# Mutational analysis of a nanobody against an anticodon-binding domain

The nanobody covered a surface of helices, strands and loops on an anticodon-binding domain-containing protein from Verrucomicrobiota. On this surface, positively charged side chains lay beside a patch of nonpolar ones.

Target sequence: MFSPRFRIEHYAGNFPLWLAPDQVRVITLNDDEALINYAKPIVAELRANMVRVDADYSATPFKAKISNAEQLRIHTMLVIGGRDMEAGQVSVRLHHGGPQGAKPKAEVVAEILAAIKERRA

Starting nanobody: QVQLVESGGGMVQPGGSLRLSCAASGFTLSTADMSWVRRAPGKGPEWVSTIRAKGGRTDYADSVKGRFTISRDNAKNTLYLQMNSLKPEDTALYYCAKDDYDSRSYIDYWGQGTQVTVSS

Structure prediction before any mutation:
């Protein structure tokens, strides 16, 4: 197990997903109950697979949610709006890559699990 | 097409004031939640303030509460940030941003930013 100090110094705080202290945050665009109900199974599936994941379902302005996640150096943000929910998708944002577009939620979960298992950079 | 153009930045001494402007085109400003976000050298984006479309409710980051005021002039389609009691830690490139709750995948609309430098 790598110490937190070694990981910080080696990567200058820019950890690959498998090493990131805070791997994934699921963020709803607002506090609409439908969005939250859509998000909860995604969080549960990631947690069941030992991903370090949390969520921001608050009424806080969306730009504030993104700013907070960026300041905390959350590696991957999964953003959920009404159109994402209607399409069965999740919008992906990377701390060091920015927005990556929307993808089917099962595909996103599989990609996250694969990236961690394979220790991708 | 949505365009946002920030202006009003500059150099000021600590304790000074500046008013930033964000001219919006391609949409009616009052129909969107609008935010100010700043980026200091070597740091990630920091949310500063939001004004809501409906009701005009304003929200501020703790670091700026009581010093900064967000507002808009719907007739000019322009967003403002009045910054008072400026501190060196307020030094950053300031962007206005349109929140897009109904977009396909949350498309971020940003201006090019205006530089604020606070130094003695």
């Amino acid at each position: 197990m790598f110490s937190p100090r070694f990981r910080i110094e080696h990567y200058a705080g820019n950890f690959p997903l498998w090493l990131a202290p805070d791997q994934v945050r699921v963020i709803t665009l607002n506090d609409d109950e439908a969005l939250i109900n859509y998000a909860k199974p995604i969080v549960a599936e990631l947690r069941a697979n030992m991903v370090r994941v949390d969520a921001d379902y608050s009424a806080t302005p969306f730009k504030a949610k993104i700013s907070n996640a960026e300041q905390l150096r959350i590696h991957t943000m999964l953003v959920i709006g009404g159109r994402d929910m209607e399409a069965g998708q999740v919008s992906v944002r990377l701390h060091h890559g920015g927005p990556q577009g929307a993808k089917p939620k099962a595909e996103v979960v599989a990609e996250i699990l694969a990236a961690i298992k394979e220790r991708r950079a | 097409q949505v365009q946002l153009v920030e202006s009003g930045g500059g150099m000021v001494q600590p304790g000074g004031s500046l008013r930033l402007s964000c001219a919006a085109s391609g949409f009616t400003l009052s129909t969107a939640d609008m935010s100010w976000v700043r980026r200091a050298p070597g740091k990630g984006p920091e949310w500063v303030s939001t004004i809501r479309a409906k009701g005009g409710r304003t929200d501020y980051a703790d670091s700026v509460k009581g010093r900064f005021t967000i507002s808009r002039d719907n007739a000019k389609n322009t967003l403002y940030l009045q910054m008072n009691s400026l501190k060196p830690e307020d030094t950053a490139l300031y962007y206005c941003a349109k929140d897009d709750y109904d977009s396909r995948s949350y498309i971020d609309y940003w201006g090019q930013g205006t530089q604020v430098t606070v130094s003695s």

Residues were numbered sequentially along each chain, without an antibody numbering scheme. In the binder's third complementarity-determining region (CDR3), Asp99 and Asp108 initially formed salt bridges with target Lys63, and Asp108 also paired with target Arg93. Binder Tyr101 and Tyr106 met the nonpolar patch of target Leu29, Phe62 and Val79. CDR2 lay against target Ala59 and Pro61, while framework residues Pro45 and Trp47 rested on the helix carrying Lys63.

Each design was made from, and compared with, the best sequence so far, termed the parent sequence. All structures and binding effects were computed, and would need confirmation by experiment.

## Arginine 52 to tyrosine, aspartate 100 to tryptophan, serine 103 to glutamate

The Tyr52/Trp100/Glu103 variant was predicted to lose affinity. Binder Arg52 had hydrogen-bonded to the backbone of target Ala59, whereas Asp100 had no stable contact and Ser103 only grazed target Arg83. Loss of that bond was a plausible cause, although the variant could not be placed reliably.

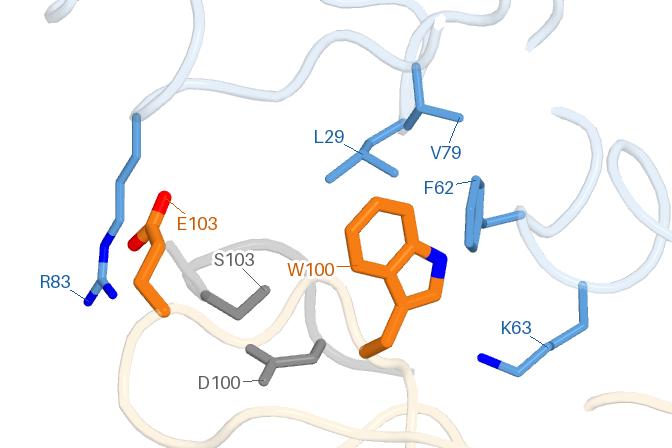
Aspartate 100 to tryptophan and serine 103 to glutamate overlaid on the parent pose, with old side chains gray, new ones orange, and target residues, including Phe62, Lys63 and Arg83, blue. Only one of the repeated predictions is pictured each time, with dashes for its possible hydrogen bonds; the text goes by what most predictions agree on, which may be fewer bonds.

## Serine 35 to glutamine, tyrosine 106 to isoleucine

The computed verdict on the Gln35/Ile106 variant was detrimental. Binder Ser35 had touched target Lys63, and Tyr106 had spanned target Leu29, Phe62, Val79, Ser91 and Arg93. No dependable pose emerged, but isoleucine may have covered less surface than the ring, or glutamine may have crowded the lysine.

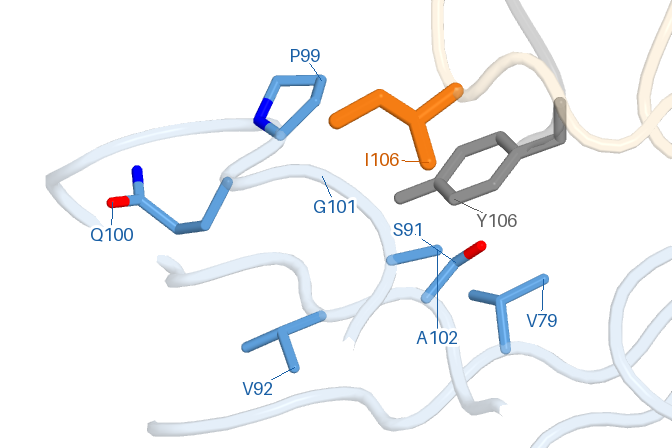
Tyrosine 106 to isoleucine overlaid on the parent pose, near target Val79, Ser91 and Pro99.

## Serine 103 to glutamate, arginine 104 to tyrosine

In this model, Glu103 with Tyr104 appeared to leave binding no better or worse. Both original residues had only brushed the target around Arg83. Tyr104 now lay against target Ala102, Glu103 found no lasting partner, and binder Ala97 lost contact with target Lys63. The parent sequence was retained.

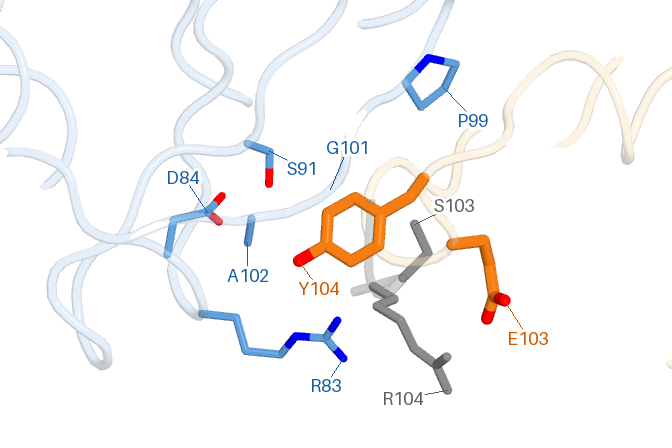
Serine 103 to glutamate and arginine 104 to tyrosine near target Arg83, Asp84 and Ala102, with the parent overlaid on the new pose.

## Arginine 52 to lysine, tyrosine 101 to aspartate

The Lys52/Asp101 variant was expected to lose affinity, and its pose was uncertain. Lysine kept the charge of Arg52 but may not have reached target Ala59. Aspartate replaced a ring that had rested on target Leu29, a poor partner for a carboxylate.

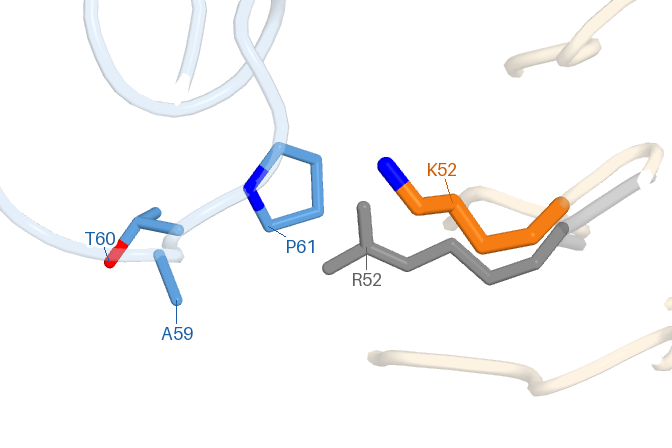
Arginine 52 to lysine beside target Ala59, Thr60 and Pro61.

## Arginine 52 to methionine, aspartate 99 to tyrosine, serine 105 to phenylalanine

The Met52/Tyr99/Phe105 variant was computed to be strongly detrimental, with no reliable pose. Binder Ser105 had only skimmed target Ser91 and Ala102. The likelier costs were removal of the charge that paired with target Lys63 and of the hydrogen-bond donor to target Ala59.

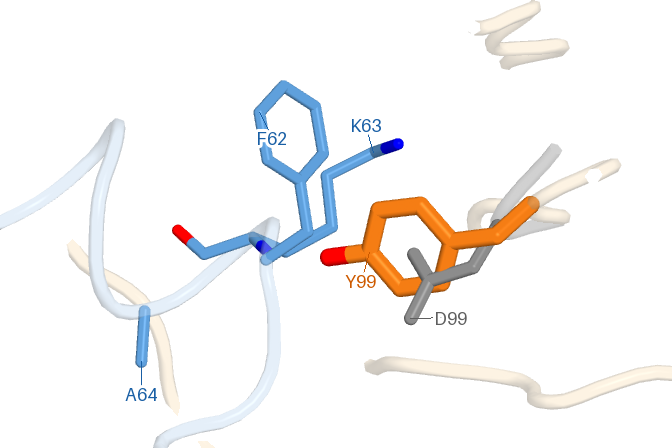
Aspartate 99 to tyrosine overlaid on the parent pose, near target Phe62, Lys63 and Ala64.

## Methionine 34 to serine, serine 105 to aspartate

Ser34 with Asp105 appeared to leave modelled binding about the same. Neither position held the target firmly before or after, which probably explained the tolerance. Elsewhere, binder Arg52 gained contact with target Pro61 and binder Ala97 lost target Lys63. Neither mutation was kept.

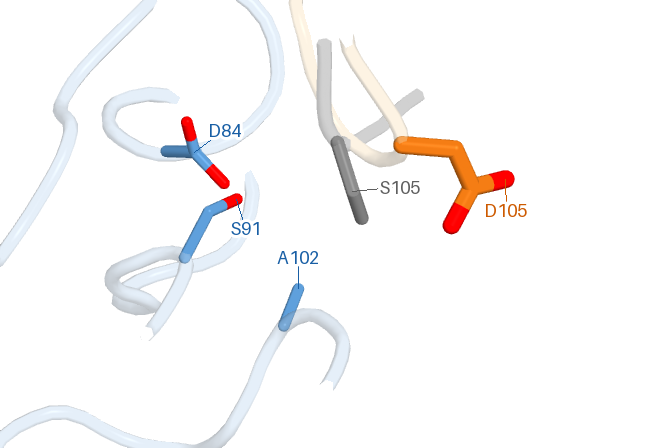
Serine 105 to aspartate near target Asp84, Ser91 and Ala102.

## Serine 103 to glutamate, aspartate 108 to glutamine

The Glu103/Gln108 variant was predicted to lose much affinity and could not be positioned with confidence. Neutral glutamine could not reproduce the salt bridges from Asp108 to target Lys63 and Arg93. Because Glu103 had been tolerated alongside Tyr104, this lost charge was the likelier cause.

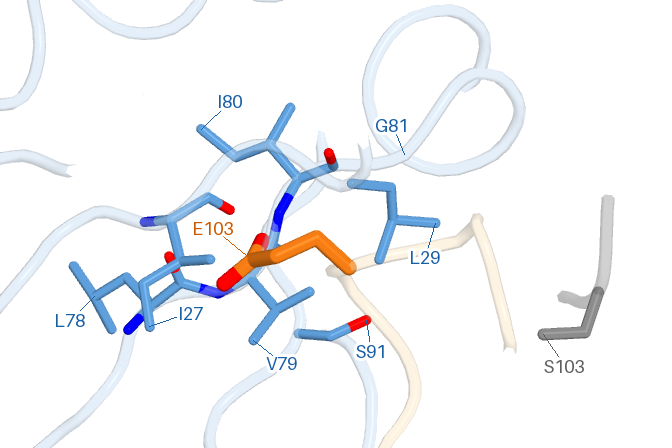
Serine 103 to glutamate overlaid on the parent pose, with target Leu29, Val79 and Ser91.

## Arginine 52 to asparagine, serine 103 to arginine

The modelled verdict on the Asn52/Arg103 variant was detrimental, and its placement was unresolved. Asparagine may have been too short to reach the backbone of target Ala59, while the new arginine may have been repelled by target Arg83.

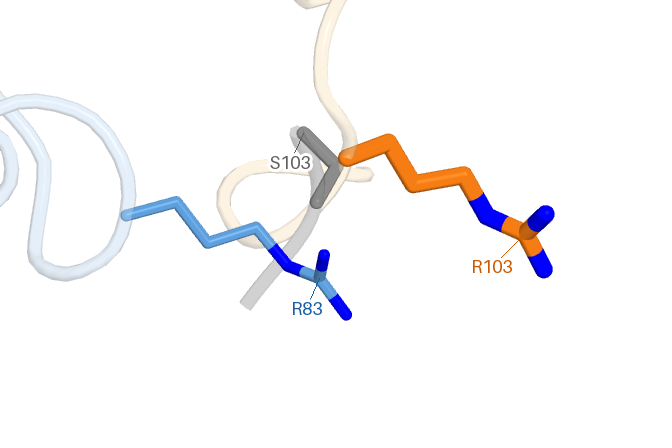
Serine 103 to arginine near target Arg83.

## Aspartate 102 to glutamate, serine 103 to glutamine

In this model, Glu102 with Gln103 appeared to leave binding unchanged. Position 102 went from grazing target Arg83 to making a backbone hydrogen bond with it, while position 103 stayed marginal. Binder Tyr106 lost contact with target Phe62, perhaps offsetting the gain, and the parent sequence stood.

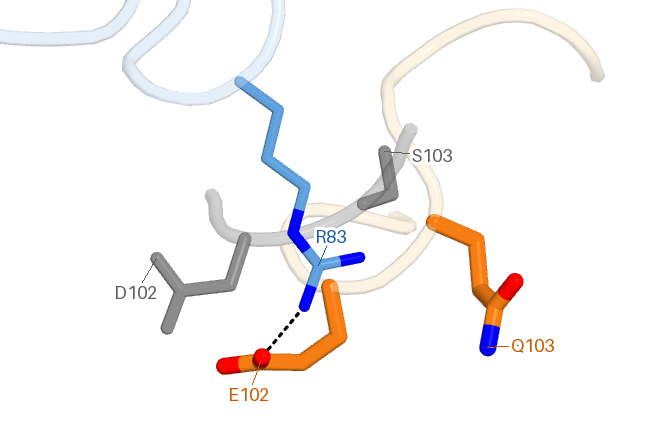
Aspartate 102 to glutamate and serine 103 to glutamine beside target Arg83.

## Aspartate 99 to isoleucine, serine 105 to arginine

The Ile99/Arg105 variant was expected to suffer a large loss of affinity. Isoleucine could not form the salt bridge to target Lys63, and arginine at the peripheral position 105 added positive charge facing an already basic surface. Without a trustworthy pose, this electrostatic explanation remained an inference.

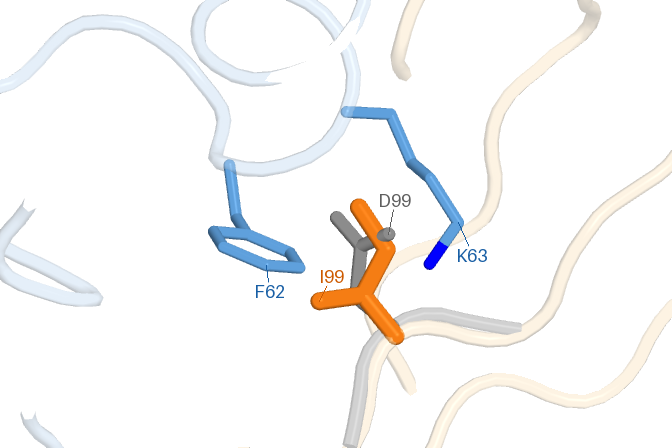
Aspartate 99 to isoleucine overlaid on the parent pose, near target Phe62 and Lys63.

## Aspartate 102 to glycine, arginine 104 to phenylalanine

The Gly102/Phe104 variant was computed to be detrimental, and no convincing pose was found. The original residues had made only glancing contact around target Arg83 and Asp84, so the contacts did not explain the result. Glycine may have loosened CDR3.

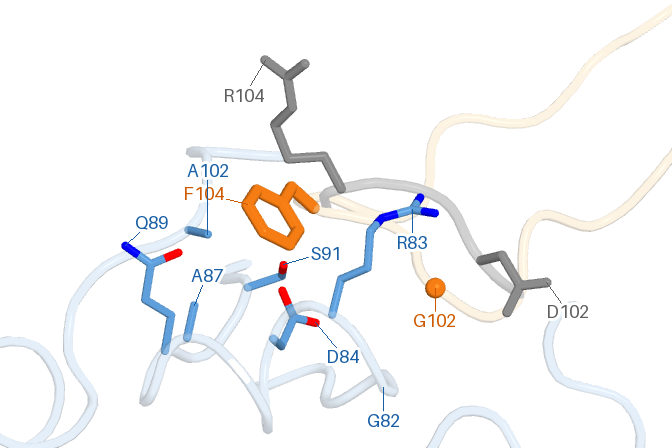
Aspartate 102 to glycine and arginine 104 to phenylalanine near target Arg83, Asp84 and Ala102.

## Alanine 97 to tryptophan, aspartate 108 to threonine

Trp97 with Thr108 appeared to leave modelled binding far worse and the pose undetermined. The small Ala97 had sat against target Lys63, where tryptophan may not have fitted. Threonine also removed the charge that had paired with target Lys63 and Arg93.

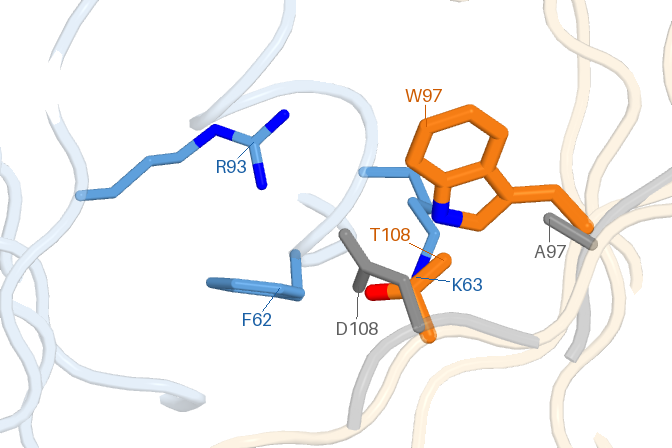
Alanine 97 to tryptophan and aspartate 108 to threonine overlaid on the parent pose, near target Phe62, Lys63 and Arg93.

## Aspartate 99 to tryptophan, aspartate 100 to valine

The Trp99/Val100 variant was predicted to lose affinity sharply and had no dependable pose. Of the two aspartates, only Asp99 had steadily engaged the target. As with tyrosine and isoleucine there, loss of the salt bridge to target Lys63 was the probable cause.

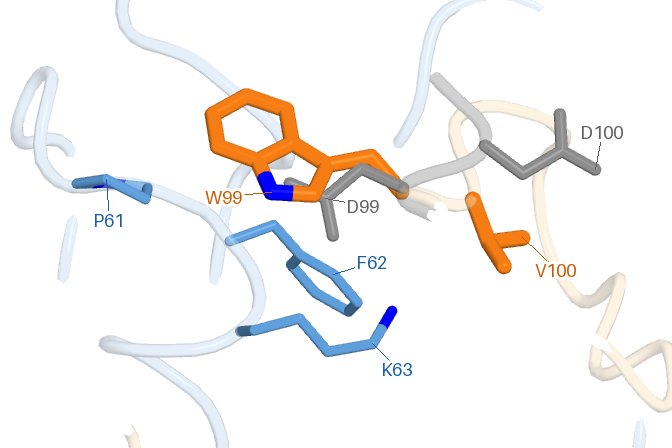
Aspartate 99 to tryptophan and aspartate 100 to valine overlaid on the parent pose, near target Pro61, Phe62 and Lys63.

## Serine 35 to aspartate, aspartate 108 to glycine

The computed verdict on the Asp35/Gly108 variant was beneficial, and it replaced the starting nanobody as the parent sequence. Asp35, in CDR1, kept the serine's contact with target Lys63 and added a salt bridge, while Gly108 made no stable contact. Binder Arg52 and Ile107 gained contacts with target Pro61 and Pro99, respectively, and binder Pro45 released target Ser67 and Glu70.

Designs with neutral glutamine or threonine at position 108 had fared badly, which suggested that Asp35 compensated here by offering Lys63 another carboxylate. Neither mutation, however, was tested alone.

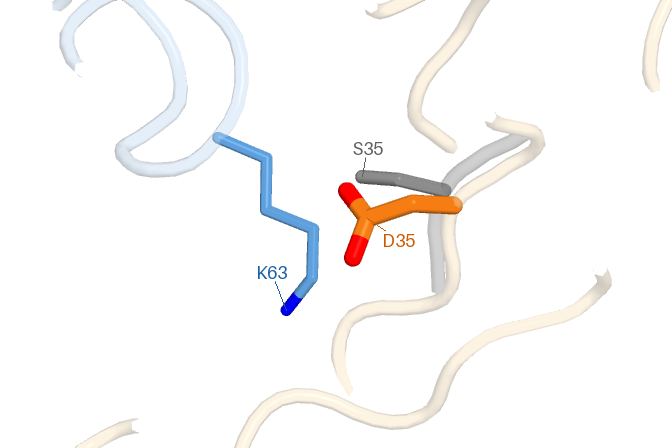
Serine 35 to aspartate beside target Lys63.

## Alanine 32 to glycine, glycine 108 to glutamate

In this model, Gly32 with Glu108 appeared to improve binding, and both were carried forward. Position 32 had no steady contact before or after. Glu108 formed a salt bridge with target Arg93 and lay against target Pro99, making it the likelier contributor.

The pose also shifted. Binder Val37 met target Lys63, and binder Pro45 regained target Glu70 and made a backbone hydrogen bond with target Gln71. In exchange, the binder lost the Asp35 salt bridge, the Trp47 hydrogen bond to target Ser67 and the Tyr106 contact with target Leu29.

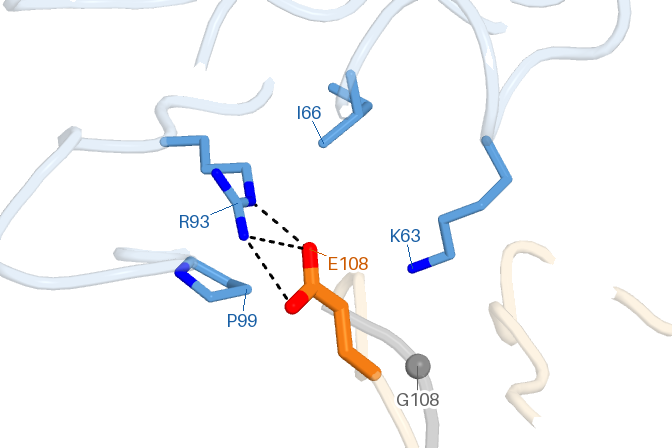
Glycine 108 to glutamate near target Lys63, Arg93 and Pro99, with the parent overlaid on the new pose.

## Aspartate 99 to tryptophan, tyrosine 101 to isoleucine, tyrosine 106 to methionine

The Trp99/Ile101/Met106 variant was expected to lose much affinity and could not be placed reliably. It removed the salt bridge to target Lys63 along with two rings: Tyr101 had covered target Leu29, Phe62 and Val79, and Tyr106 had covered target Phe62, Ser91, Arg93 and Pro99. Any of these losses could have contributed.

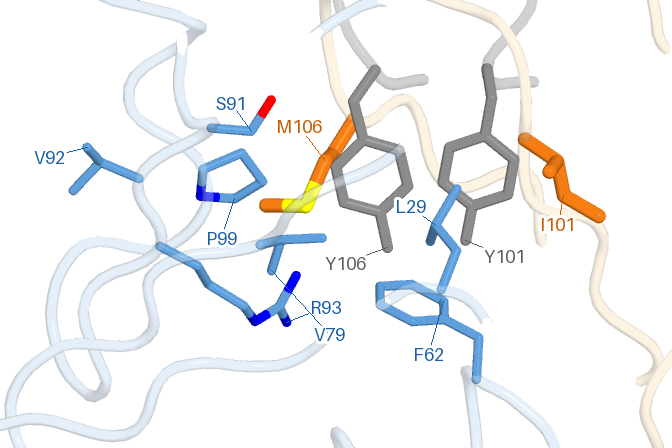
Tyrosine 101 to isoleucine and tyrosine 106 to methionine near target Leu29, Phe62, Val79 and Arg93.

## Aspartate 99 to glutamate, tyrosine 101 to methionine, aspartate 102 to tyrosine

The Glu99/Met101/Tyr102 variant was computed to be strongly detrimental, with an uncertain pose. Glutamate preserved the charge facing target Lys63, but its extra length may have spoiled the geometry. Alternatively, the cost lay in removing the ring from the nonpolar patch, or in disturbing the backbone hydrogen bond between binder Asp102 and target Arg83.

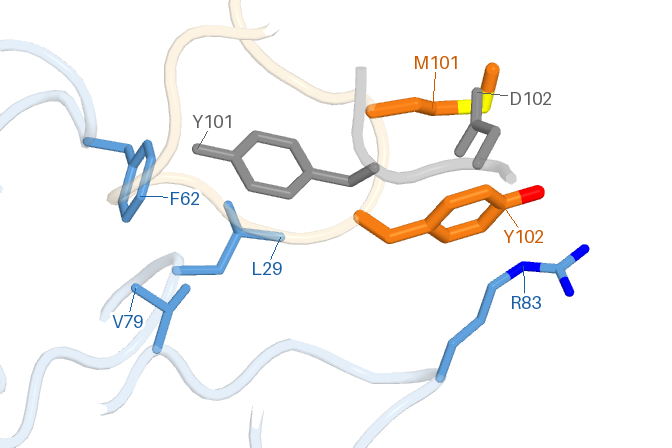
Tyrosine 101 to methionine and aspartate 102 to tyrosine overlaid on the parent pose, near target Leu29, Phe62, Val79 and Arg83.

## Methionine 34 to threonine, tyrosine 101 to phenylalanine, isoleucine 107 to threonine

Thr34, Phe101 and Thr107 together appeared to improve modelled binding, and all were kept. Phe101 retained the tyrosine's contacts with target Leu29, Phe62 and Val79, while positions 34 and 107 had no steady contact before or after. Binder Tyr106 gained target Val79 and lost Arg93. A ring without a hydroxyl may have suited the nonpolar patch better, although indirect effects of the threonines could not be excluded.

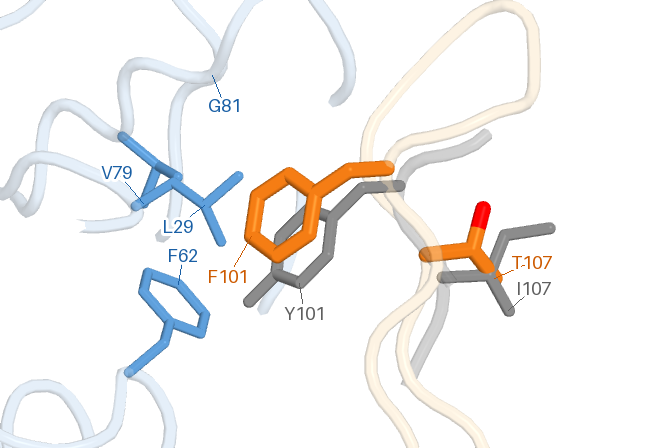
Tyrosine 101 to phenylalanine and isoleucine 107 to threonine, with target Leu29, Phe62, Val79 and Gly81.

## The resulting nanobody and the preferences of the target

This last design was the best overall, with a confidently modelled interface and far better predicted binding than the start. It differed from the starting nanobody in carrying Gly32, Thr34, Asp35, Phe101, Thr107 and Glu108.

Final nanobody: QVQLVESGGGMVQPGGSLRLSCAASGFTLSTGDTDWVRRAPGKGPEWVSTIRAKGGRTDYADSVKGRFTISRDNAKNTLYLQMNSLKPEDTALYYCAKDDFDSRSYTEYWGQGTQVTVSS

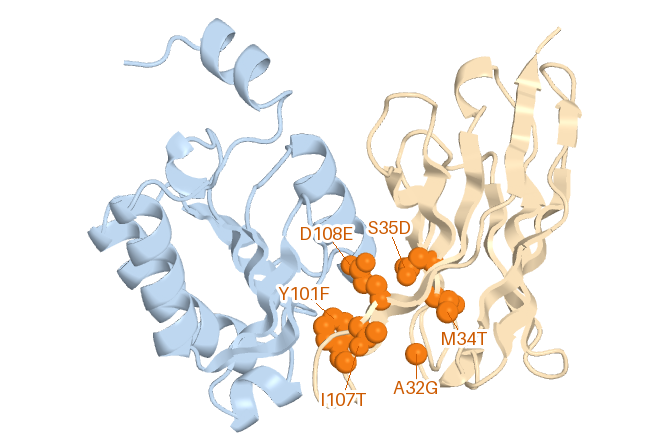
The final complex, with the target pale blue, the binder pale orange and side chains that differ from the start as orange spheres.

The predictions favored acidic side chains facing the target's basic residues: binder Asp99 paired with target Lys63, Asp35 beside that lysine, and Glu108 paired with target Arg93. They also favored aromatic rings, Phe101 and Tyr106, over target Leu29, Phe62, Val79 and Pro99. Around this core, binder Arg52 held the target's Ala59 backbone, Asp102 reached target Arg83, and the unmutated framework residues Val37, Pro45, Trp47 and Trp110 lay along the Lys63 helix. Binder positions 34, 103 to 105 and 107 accepted some substitutions.

Because mutations always came in combination, individual effects remained inferences. Nevertheless, the predictions disfavored every design that replaced Asp99 or Arg52, removed the ring at position 101 or 106, gave up the acid at position 102, or neutralized position 108 without supplying another carboxylate near target Lys63.